# An antibody Fv against a Burkholderiaceae phage tail protein

This site on a Burkholderiaceae phage tail protein sets charged and polar helical side chains beside a loop of leucine, proline, glycine and tryptophan. A binder has to cover the nonpolar surface while offering partners to the charges and backbone groups it takes out of water. Every structure and binding outcome discussed here comes from computational prediction, not measurement.

Target: MRAQATGKRLAVKDRVPIAVDPPPPTRAELANAKRAQRDAALKATDWLVSRHQDEQLLGDGTTLTADQFATLLRYRQSLREASDLPGWPNAELPSPPPFAGAQPVATV

Starting Fv: VH: EVQLQESGPSLVKPSQTLSLTCSVTGDSVTSGYWNWIRKFPGNKLEYMGYISYSGSTWYNPSLESRISITRDTSKNQYYLQLNSVTTEDTATYFCARMKFGGGIDYWGQGTTLTVSS VL: QAVVTQESALTTSPGETVTLTCRSSTGADAEDFGANWVQEKPDHLFTGLIGGKGNRSPGVPARFSGSLIGDKAALTITGAQTEDEAIYFCALNVDGVLVFGGGTKLTVL

Backbone model:
């Protein structure tokens, strides 16, 4: 079994190779990864904001209710402020509202 | 116009559970982040944790085995429970809001809780 | 064990500019997290001043500003007033935990 398939790397102990875990990420690396996740989450929901604003201007009703849109805006704002929260960068980012994560995203 | 007010007992015996209520007016606990902070004798502040607009929580690791923060959105209140208290938990306890880059902006007046046998 | 260090006391005069500083003993990732600044007046009257990105809390006068100076967070009061006499606490994110400093007693004479 290759150590690379399990996320391990090779090391040597007593002149025999063994599999070891990679070193843990530094705090700077964790923060950079979290910023990338935050930026991706904001970008993934930009279109929902644009659509709602377009629909309001058109006057033919909106796909999100006013309450759902307010929830989306609060979610996006909590993402922008994530680095100010206790637990940064270790804590999980805020989760998207169900209506923002329930739509199939073109992952393929 | 945003006001927070702590309430609860002023005396708790060692090994018991400390329970406090924060009543919020002028804002909703479903918006922003709702915190507990305590001030020890000697002017040391400790950040304890929060409950968010969505009900998610974060706890200071030093307290994580003992702390629980909950809310009741219909009463616009949130709560602190601290288990297995000792005399070292004697402090003035504050509830406070954190919202959108404004920091820990509105605080309650604080409630002093003594842990003594 | 992380310590957040503040000046224990500072004295200024009305109209002067004063800067309070706040620094972690173990180093914090200050790139994404500045200090939260709060003011304590007598009888446990706490008021937030500045959030982690330097934004003023609601109702805070424009004379209060937050910044990062190297590895320190700073609170600057431009044109101090007599009502600014208070204890000022900062809080920094140290290893994922929000840690308060010991507070700076500001006297305005």
């Amino acid at each position: 079994m290759r150590a690379q398939a399990t996320g391990k790397r090779l090391a040597v102990k007593d002149r025999v190779p063994i599999a070891v875990d990679p070193p843990p990420p530094t705090r700077a690396e964790l923060a950079n990864a979290k910023r990338a996740q935050r930026d991706a989450a904001l970008k993934a929901t930009d279109w929902l904001v644009s659509r709602h604003q377009d629909e309001q201007l058109l006057g033919d009703g909106t796909t999100l209710t006013a309450d759902q849109f307010a929830t989306l805006l609060r979610y996006r704002q909590s993402l922008r402020e994530a680095s100010d929260l206790p637990g940064w960068p270790n804590a999980e980012l805020p989760s998207p509202p169900p209506f923002a994560g329930a739509q199939p995203v073109a992952t393929v | 116009e945003v006001q927070l007010q702590e309430s609860g007992p002023s005396l708790v015996k060692p090994s018991q559970t400390l329970s406090l209520t924060c009543s919020v007016t002028g804002d909703s606990v479903t918006s922003g982040y709702w915190n507990w902070i305590r001030k020890f004798p000697g002017n040391k502040l400790e950040y304890m944790g929060y409950i968010s607009y969505s009900g998610s929580t974060w706890y200071n690791p030093s307290l994580e085995s003992r702390i629980s923060i909950t809310r009741d959105t219909s009463k616009n209140q949130y709560y602190l429970q601290l288990n297995s208290v000792t005399t070292e938990d004697t402090a003035t306890y504050f509830c406070a809001r954190m919202k959108f880059g404004g920091g820990i902006d509105y605080w309650g007046q604080g409630t002093t809780l003594t842990v003594s046998s | 064990q992380a310590v957040v260090t503040q000046e224990s006391a500072l004295t200024t005069s009305p109209g002067e500019t004063v800067t309070l500083t706040c620094r972690s003993s173990t180093g914090a990732d200050a790139e994404d997290f500045g200090a939260n600044w709060v003011q304590e007046k007598p009888d446990h009257l706490f008021t937030g001043l500045i959030g982690g990105k330097g934004n003023r809390s609601p109702g805070v006068p424009a004379r209060f500003s937050g910044s990062l100076i190297g590895d320190k967070a700073a609170l600057t009061i431009t044109g101090a007033q007599t009502e600014d006499e208070a204890i000022y606490f900062c809080a920094l994110n140290v290893d994922g935990v929000l840690v308060f400093g010991g507070g700076t007693k500001l006297t305005v004479l």

Binder residues are marked HC (heavy chain) or LC (light chain), and unmarked residues belong to the target. Numbering is sequential along each chain. Each candidate is built from and compared with the template, the best design so far.

## Around the target's P86 loop

The first candidate makes HC Y50E, replacing a CDR-H2 tyrosine that rests against P86. It ranks lower than the template. No reliable pose emerges, but a carboxylate is probably a poor substitute for an aromatic face beside proline.

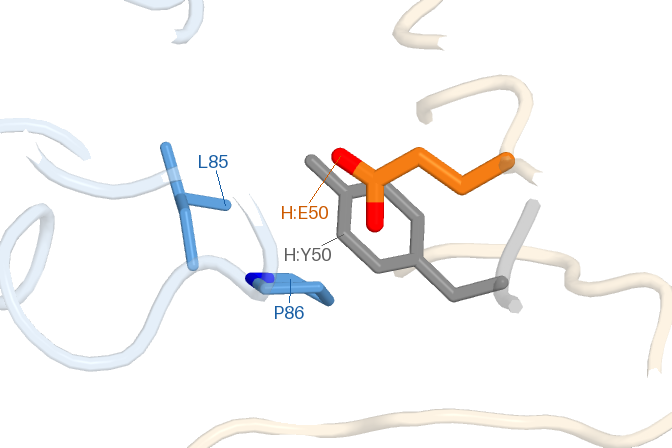
HC Y50E near L85 and P86, with the old side chain gray, the new one orange and target residues blue. These views use one predicted model apiece and draw its polar contacts as dashes; the text goes by what most predictions agree on, which may be fewer bonds.

The next combines LC N36S, G52L and N93V. LC N36 and LC G52 graze D84, while LC N93, in CDR-L3, hydrogen-bonds to the W88 backbone. This candidate ranks far lower, and its placement is uncertain. Valine cannot make a side-chain hydrogen bond and leucine may crowd D84, though neither effect is isolated.

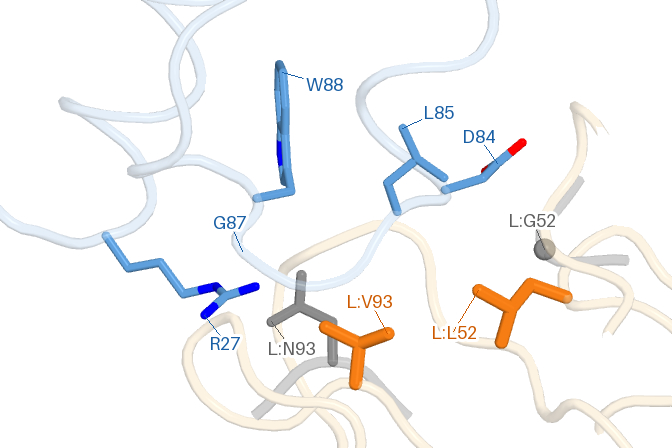
LC N93V and LC G52L with target R27, D84, L85, G87 and W88.

HC W58E replaces a CDR-H2 tryptophan lying over P86 and G87, while LC E31Q changes a residue without steady contact. The pair ranks lower. There is no dependable pose, but losing the ring over the loop is a plausible cause.

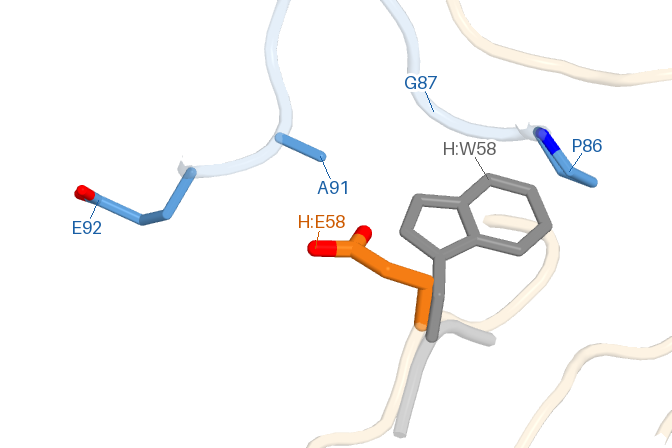
HC W58E beside target P86, G87, A91 and E92.

HC W58Y puts a smaller ring at that same P86 and G87 contact, together with HC G102P at a CDR-H3 position that has no regular partner. The result ranks lower, with its geometry unresolved. Proline may restrict CDR-H3 unfavorably, although this pairing cannot separate the substitutions.

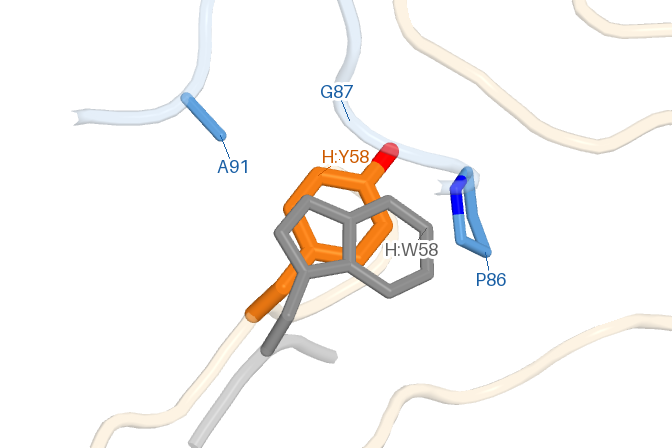
HC W58Y beside target P86, G87 and A91.

LC N36A, K53Y and G96F alter two residues touching D84 and a glycine that hydrogen-bonds to G87, backbone to backbone. LC K53 also sits near the like charge of R38. Together they rank far lower and yield no trustworthy pose. A phenyl ring may obstruct the close backbone approach, or D84 may lose suitable neighbors.

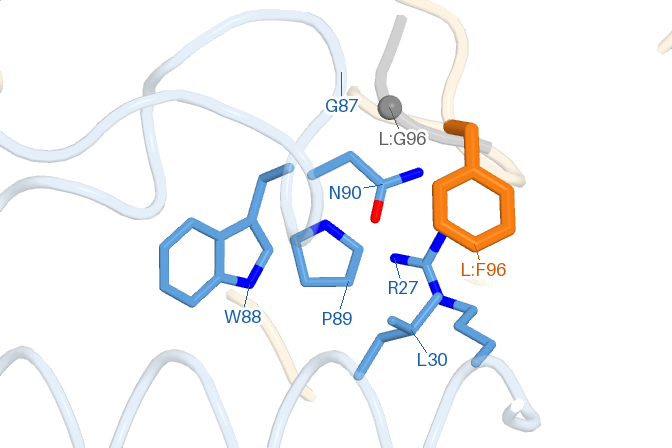
LC G96F with target R27, L30 and G87 through N90.

HC Y50T tries a small, uncharged side chain in place of the tyrosine against P86. It ranks lower and cannot be placed with confidence. Since glutamate and threonine both fall short, the missing ring is a likelier explanation than charge alone.

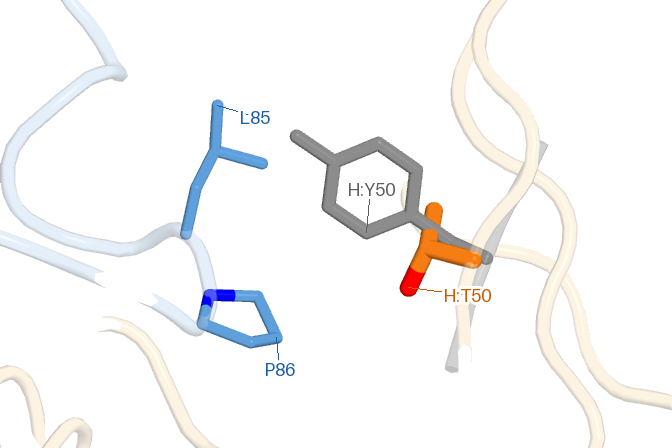
HC Y50T laid onto the earlier design's pose, near target L85 and P86.

HC G101N, LC D32H and LC G96E change three polar contact points. HC G101 bonds through its backbone to E81, LC D32 has a salt bridge to R35 and a backbone hydrogen bond with S83, and LC G96 meets G87. The combination ranks far lower. With no settled pose, a lost charge pair and crowding at the former glycines remain only possibilities.

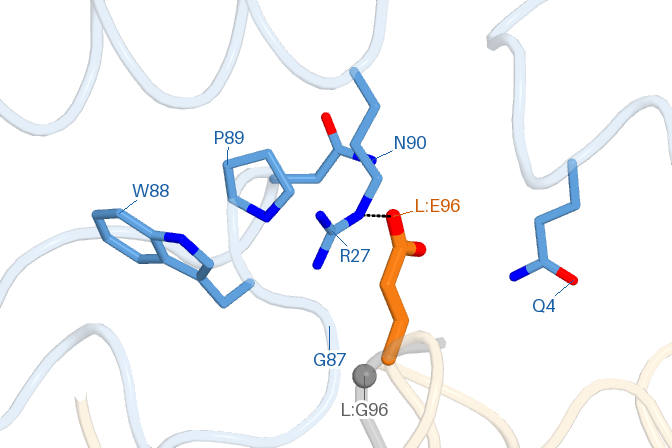
LC G96E with target Q4, R27 and G87 through N90.

LC G52Y enlarges the glycine that skims D84, and LC N93S shortens the asparagine bonded to the W88 backbone. This pair ranks lower, leaving the starting Fv as the template. The pose is uncertain; tyrosine may be too bulky, or serine too short to reach.

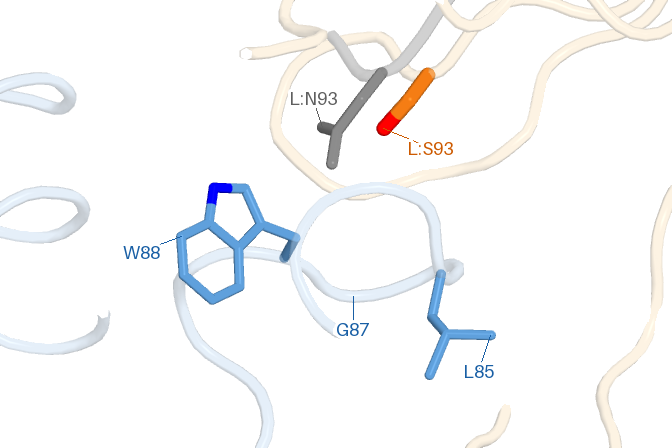
LC N93S near target L85, G87 and W88.

## The helix face and the adjoining loop

HC S54L replaces a CDR-H2 serine that makes no steady contact. The candidate ranks higher and becomes the template. The leucine brushes T71, S95, P96 and P97, and neighboring HC Y53 gains contact with R74. A larger nonpolar side chain probably extends the edge of the interface and helps seat that ring.

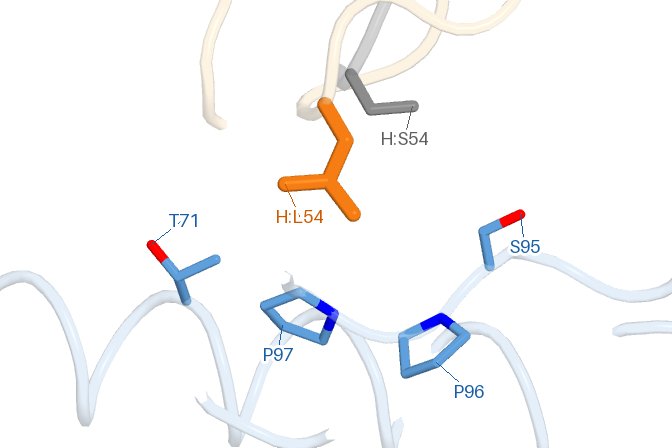
HC S54L with target T71, S95, P96 and P97.

HC V29I, at a noncontacting CDR-H1 position, comes with LC N93Q. In the new template, LC N93 hydrogen-bonds to R27 as well as the W88 backbone. The pair ranks lower. Isoleucine stays out of contact, while glutamine meets P86 and bonds to the L85 and G87 backbone, which may not repay the loss of the old partners.

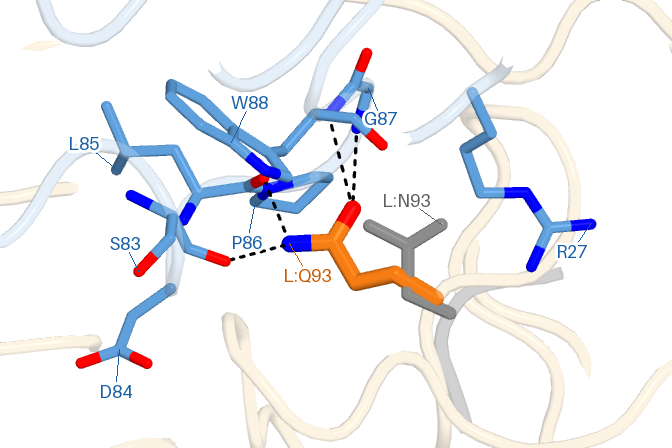
LC N93Q with target R27 and S83 through W88.

HC W58F trims the ring over P86 and G87, and LC K53S removes a lysine that now hydrogen-bonds to S83 and forms a salt bridge with D84. This candidate ranks lower. Phenylalanine keeps both loop contacts, but serine offers only a backbone hydrogen bond with D84, and LC D32 no longer lies against W88. The lost salt bridge is a likely, though unisolated, cost.

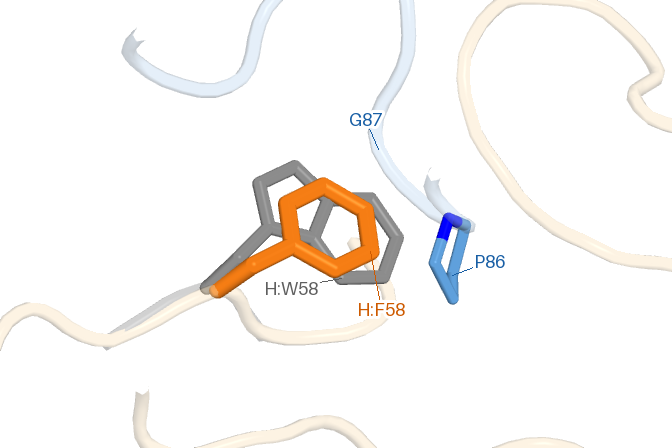
HC W58F at target P86 and G87, with the old binder laid onto the new pose.

HC Y33V, HC G101S and LC F33Y come together. HC Y33 bonds to S78 and leans on L85, HC G101 lightly meets E81 and D84, and LC F33 has no steady contact in this template. The trio ranks lower. Valine retains L85, which HC Y50 and HC M98 now also reach; serine grazes D84, and the new tyrosine finds no partner. Losing the S78 bond and the LC D32 contact with W88 may outweigh those gains.

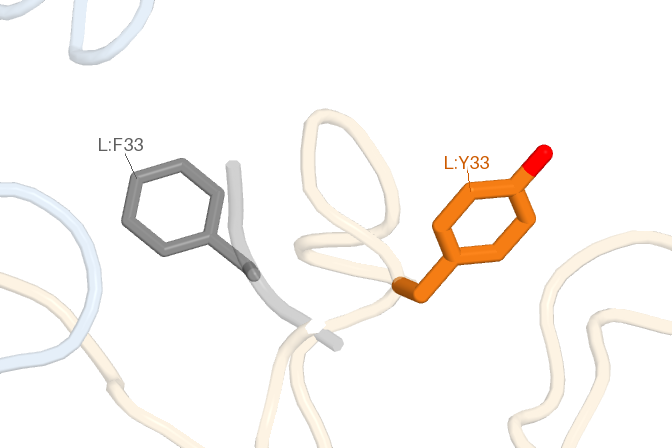
LC F33Y, with the old binder laid onto the new pose and no target residue close enough to draw.

LC N93Q alone lengthens the amide that bonds to R27 and the W88 backbone. It ranks lower than the template. Glutamine instead bonds to the L85 backbone and touches P86; HC Y33 gains packing against S78, while LC D32 loses it against W88. The extra methylene apparently steers the amide toward less useful partners.

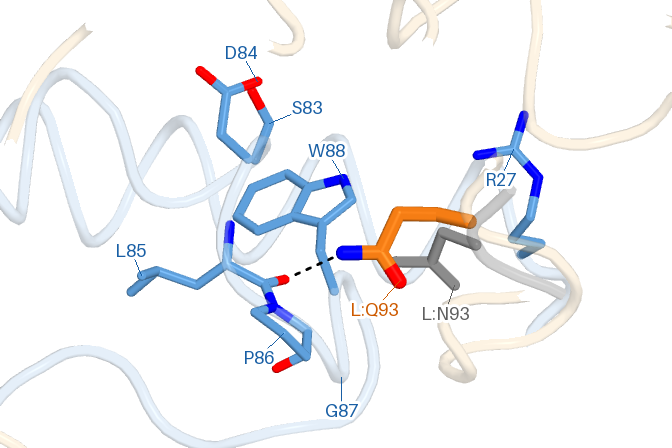
The single substitution LC N93Q with target R27 and S83 through W88.

Another candidate joins HC Y53F, LC G34S and LC N93Q. HC Y53 lies against R74 and Y75 and bonds to the Y75 backbone, LC G34 lacks a steady contact, and LC N93 bonds to R27 and W88. The set ranks higher, and all three substitutions enter the template.

Phenylalanine spreads across T71, R74, Y75 and S78, serine hydrogen-bonds to D84, and glutamine bonds to the D84 and L85 backbone. HC L54 also settles against P97, HC Y33 against S78, and HC G101 regains its E81 bond. Because LC N93Q alone ranks lower, the gain probably depends on the ring's broader fit, the new serine bond, or both.

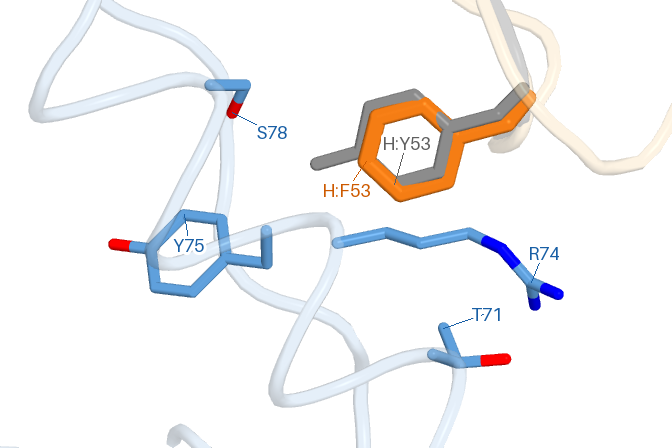
HC Y53F against target T71, R74, Y75 and S78.

## The heavy-chain CDR loops

HC W58Y, now by itself, replaces the tryptophan covering P86 and G87. It ranks about level with the template and is not carried forward. Tyrosine keeps both contacts and adds A91. Elsewhere, LC Q93 reaches P86 and LC D95 forms a salt bridge with R27, while LC E31 loses packing against R35. Either ring seems adequate, which casts suspicion on HC G102P in the earlier pairing, although the template differs.

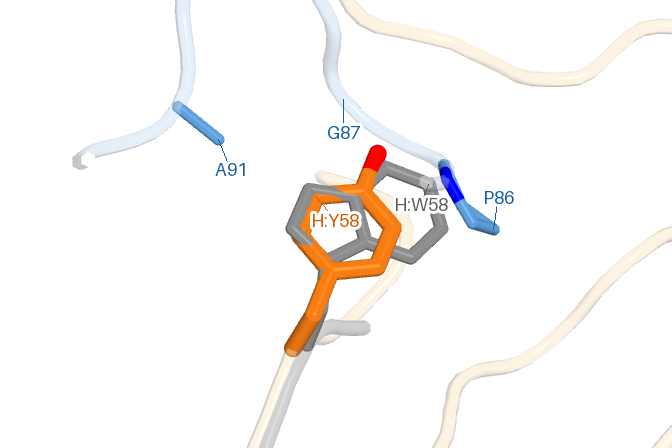
The single substitution HC W58Y with target P86, G87 and A91.

HC G32L and HC G103I replace glycines in CDR-H1 and CDR-H3, neither in steady contact with the target. The pair ranks higher and is kept. Neither new side chain gains a steady contact. HC S31 trades packing against R74 for a backbone hydrogen bond, while HC Y33 loses packing with S78 and HC F53 with T71. These contacts do not explain the gain; firmer CDR loops are one possibility.

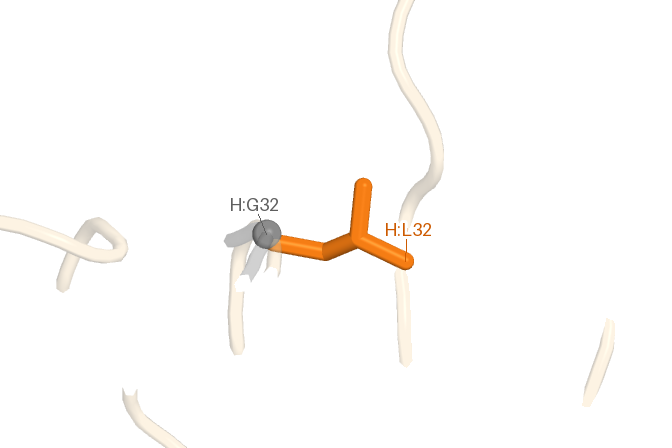
HC G32L, with no target residue close enough to draw.

## The whole interface

This last template is the best design overall and ranks far higher than the starting Fv, with a confidently predicted interface. It carries HC G32L, Y53F, S54L and G103I, plus LC G34S and N93Q.

Final Fv: VH: EVQLQESGPSLVKPSQTLSLTCSVTGDSVTSLYWNWIRKFPGNKLEYMGYISFLGSTWYNPSLESRISITRDTSKNQYYLQLNSVTTEDTATYFCARMKFGGIIDYWGQGTTLTVSS VL: QAVVTQESALTTSPGETVTLTCRSSTGADAEDFSANWVQEKPDHLFTGLIGGKGNRSPGVPARFSGSLIGDKAALTITGAQTEDEAIYFCALQVDGVLVFGGGTKLTVL

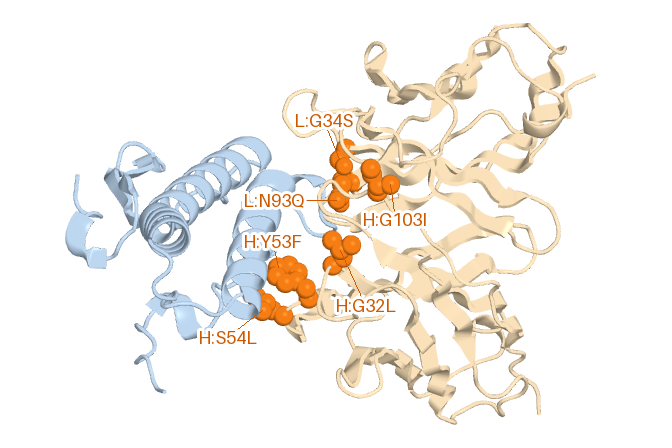
The final complex, with the target pale blue, the binder pale orange and side chains that differ from the start as orange spheres.

The predictions favor an aromatic and nonpolar enclosure for P86, formed by HC Y47, HC Y50, HC W58, HC M98 and LC L98, with HC Y33 covering L85. Tyrosine serves about as well at HC 58. Along the helix from R74 to E81, the preferred design places the rings of HC F53 and HC F100, and leucine is favored over serine at neighboring HC 54. HC L32 and HC I103 are supported only as a pair.

Around that core, the modelled interface relies on matched polar groups: acidic LC E31 and LC D32 for R35, and the LC S34 hydroxyl and basic LC K53 for D84. The target loop's backbone meets LC G96 and an amide at LC 93, where glutamine is favored only in company with HC Y53F and LC G34S.

The clearest change to avoid is a small or acidic replacement for HC Y50. On the weaker evidence of combined substitutions, the predictions also discourage acid at HC 58, proline at HC 102, shrinking HC Y33 or LC N93, removing the charge of LC D32 or LC K53, and enlarging LC G52, LC G96 or HC G101.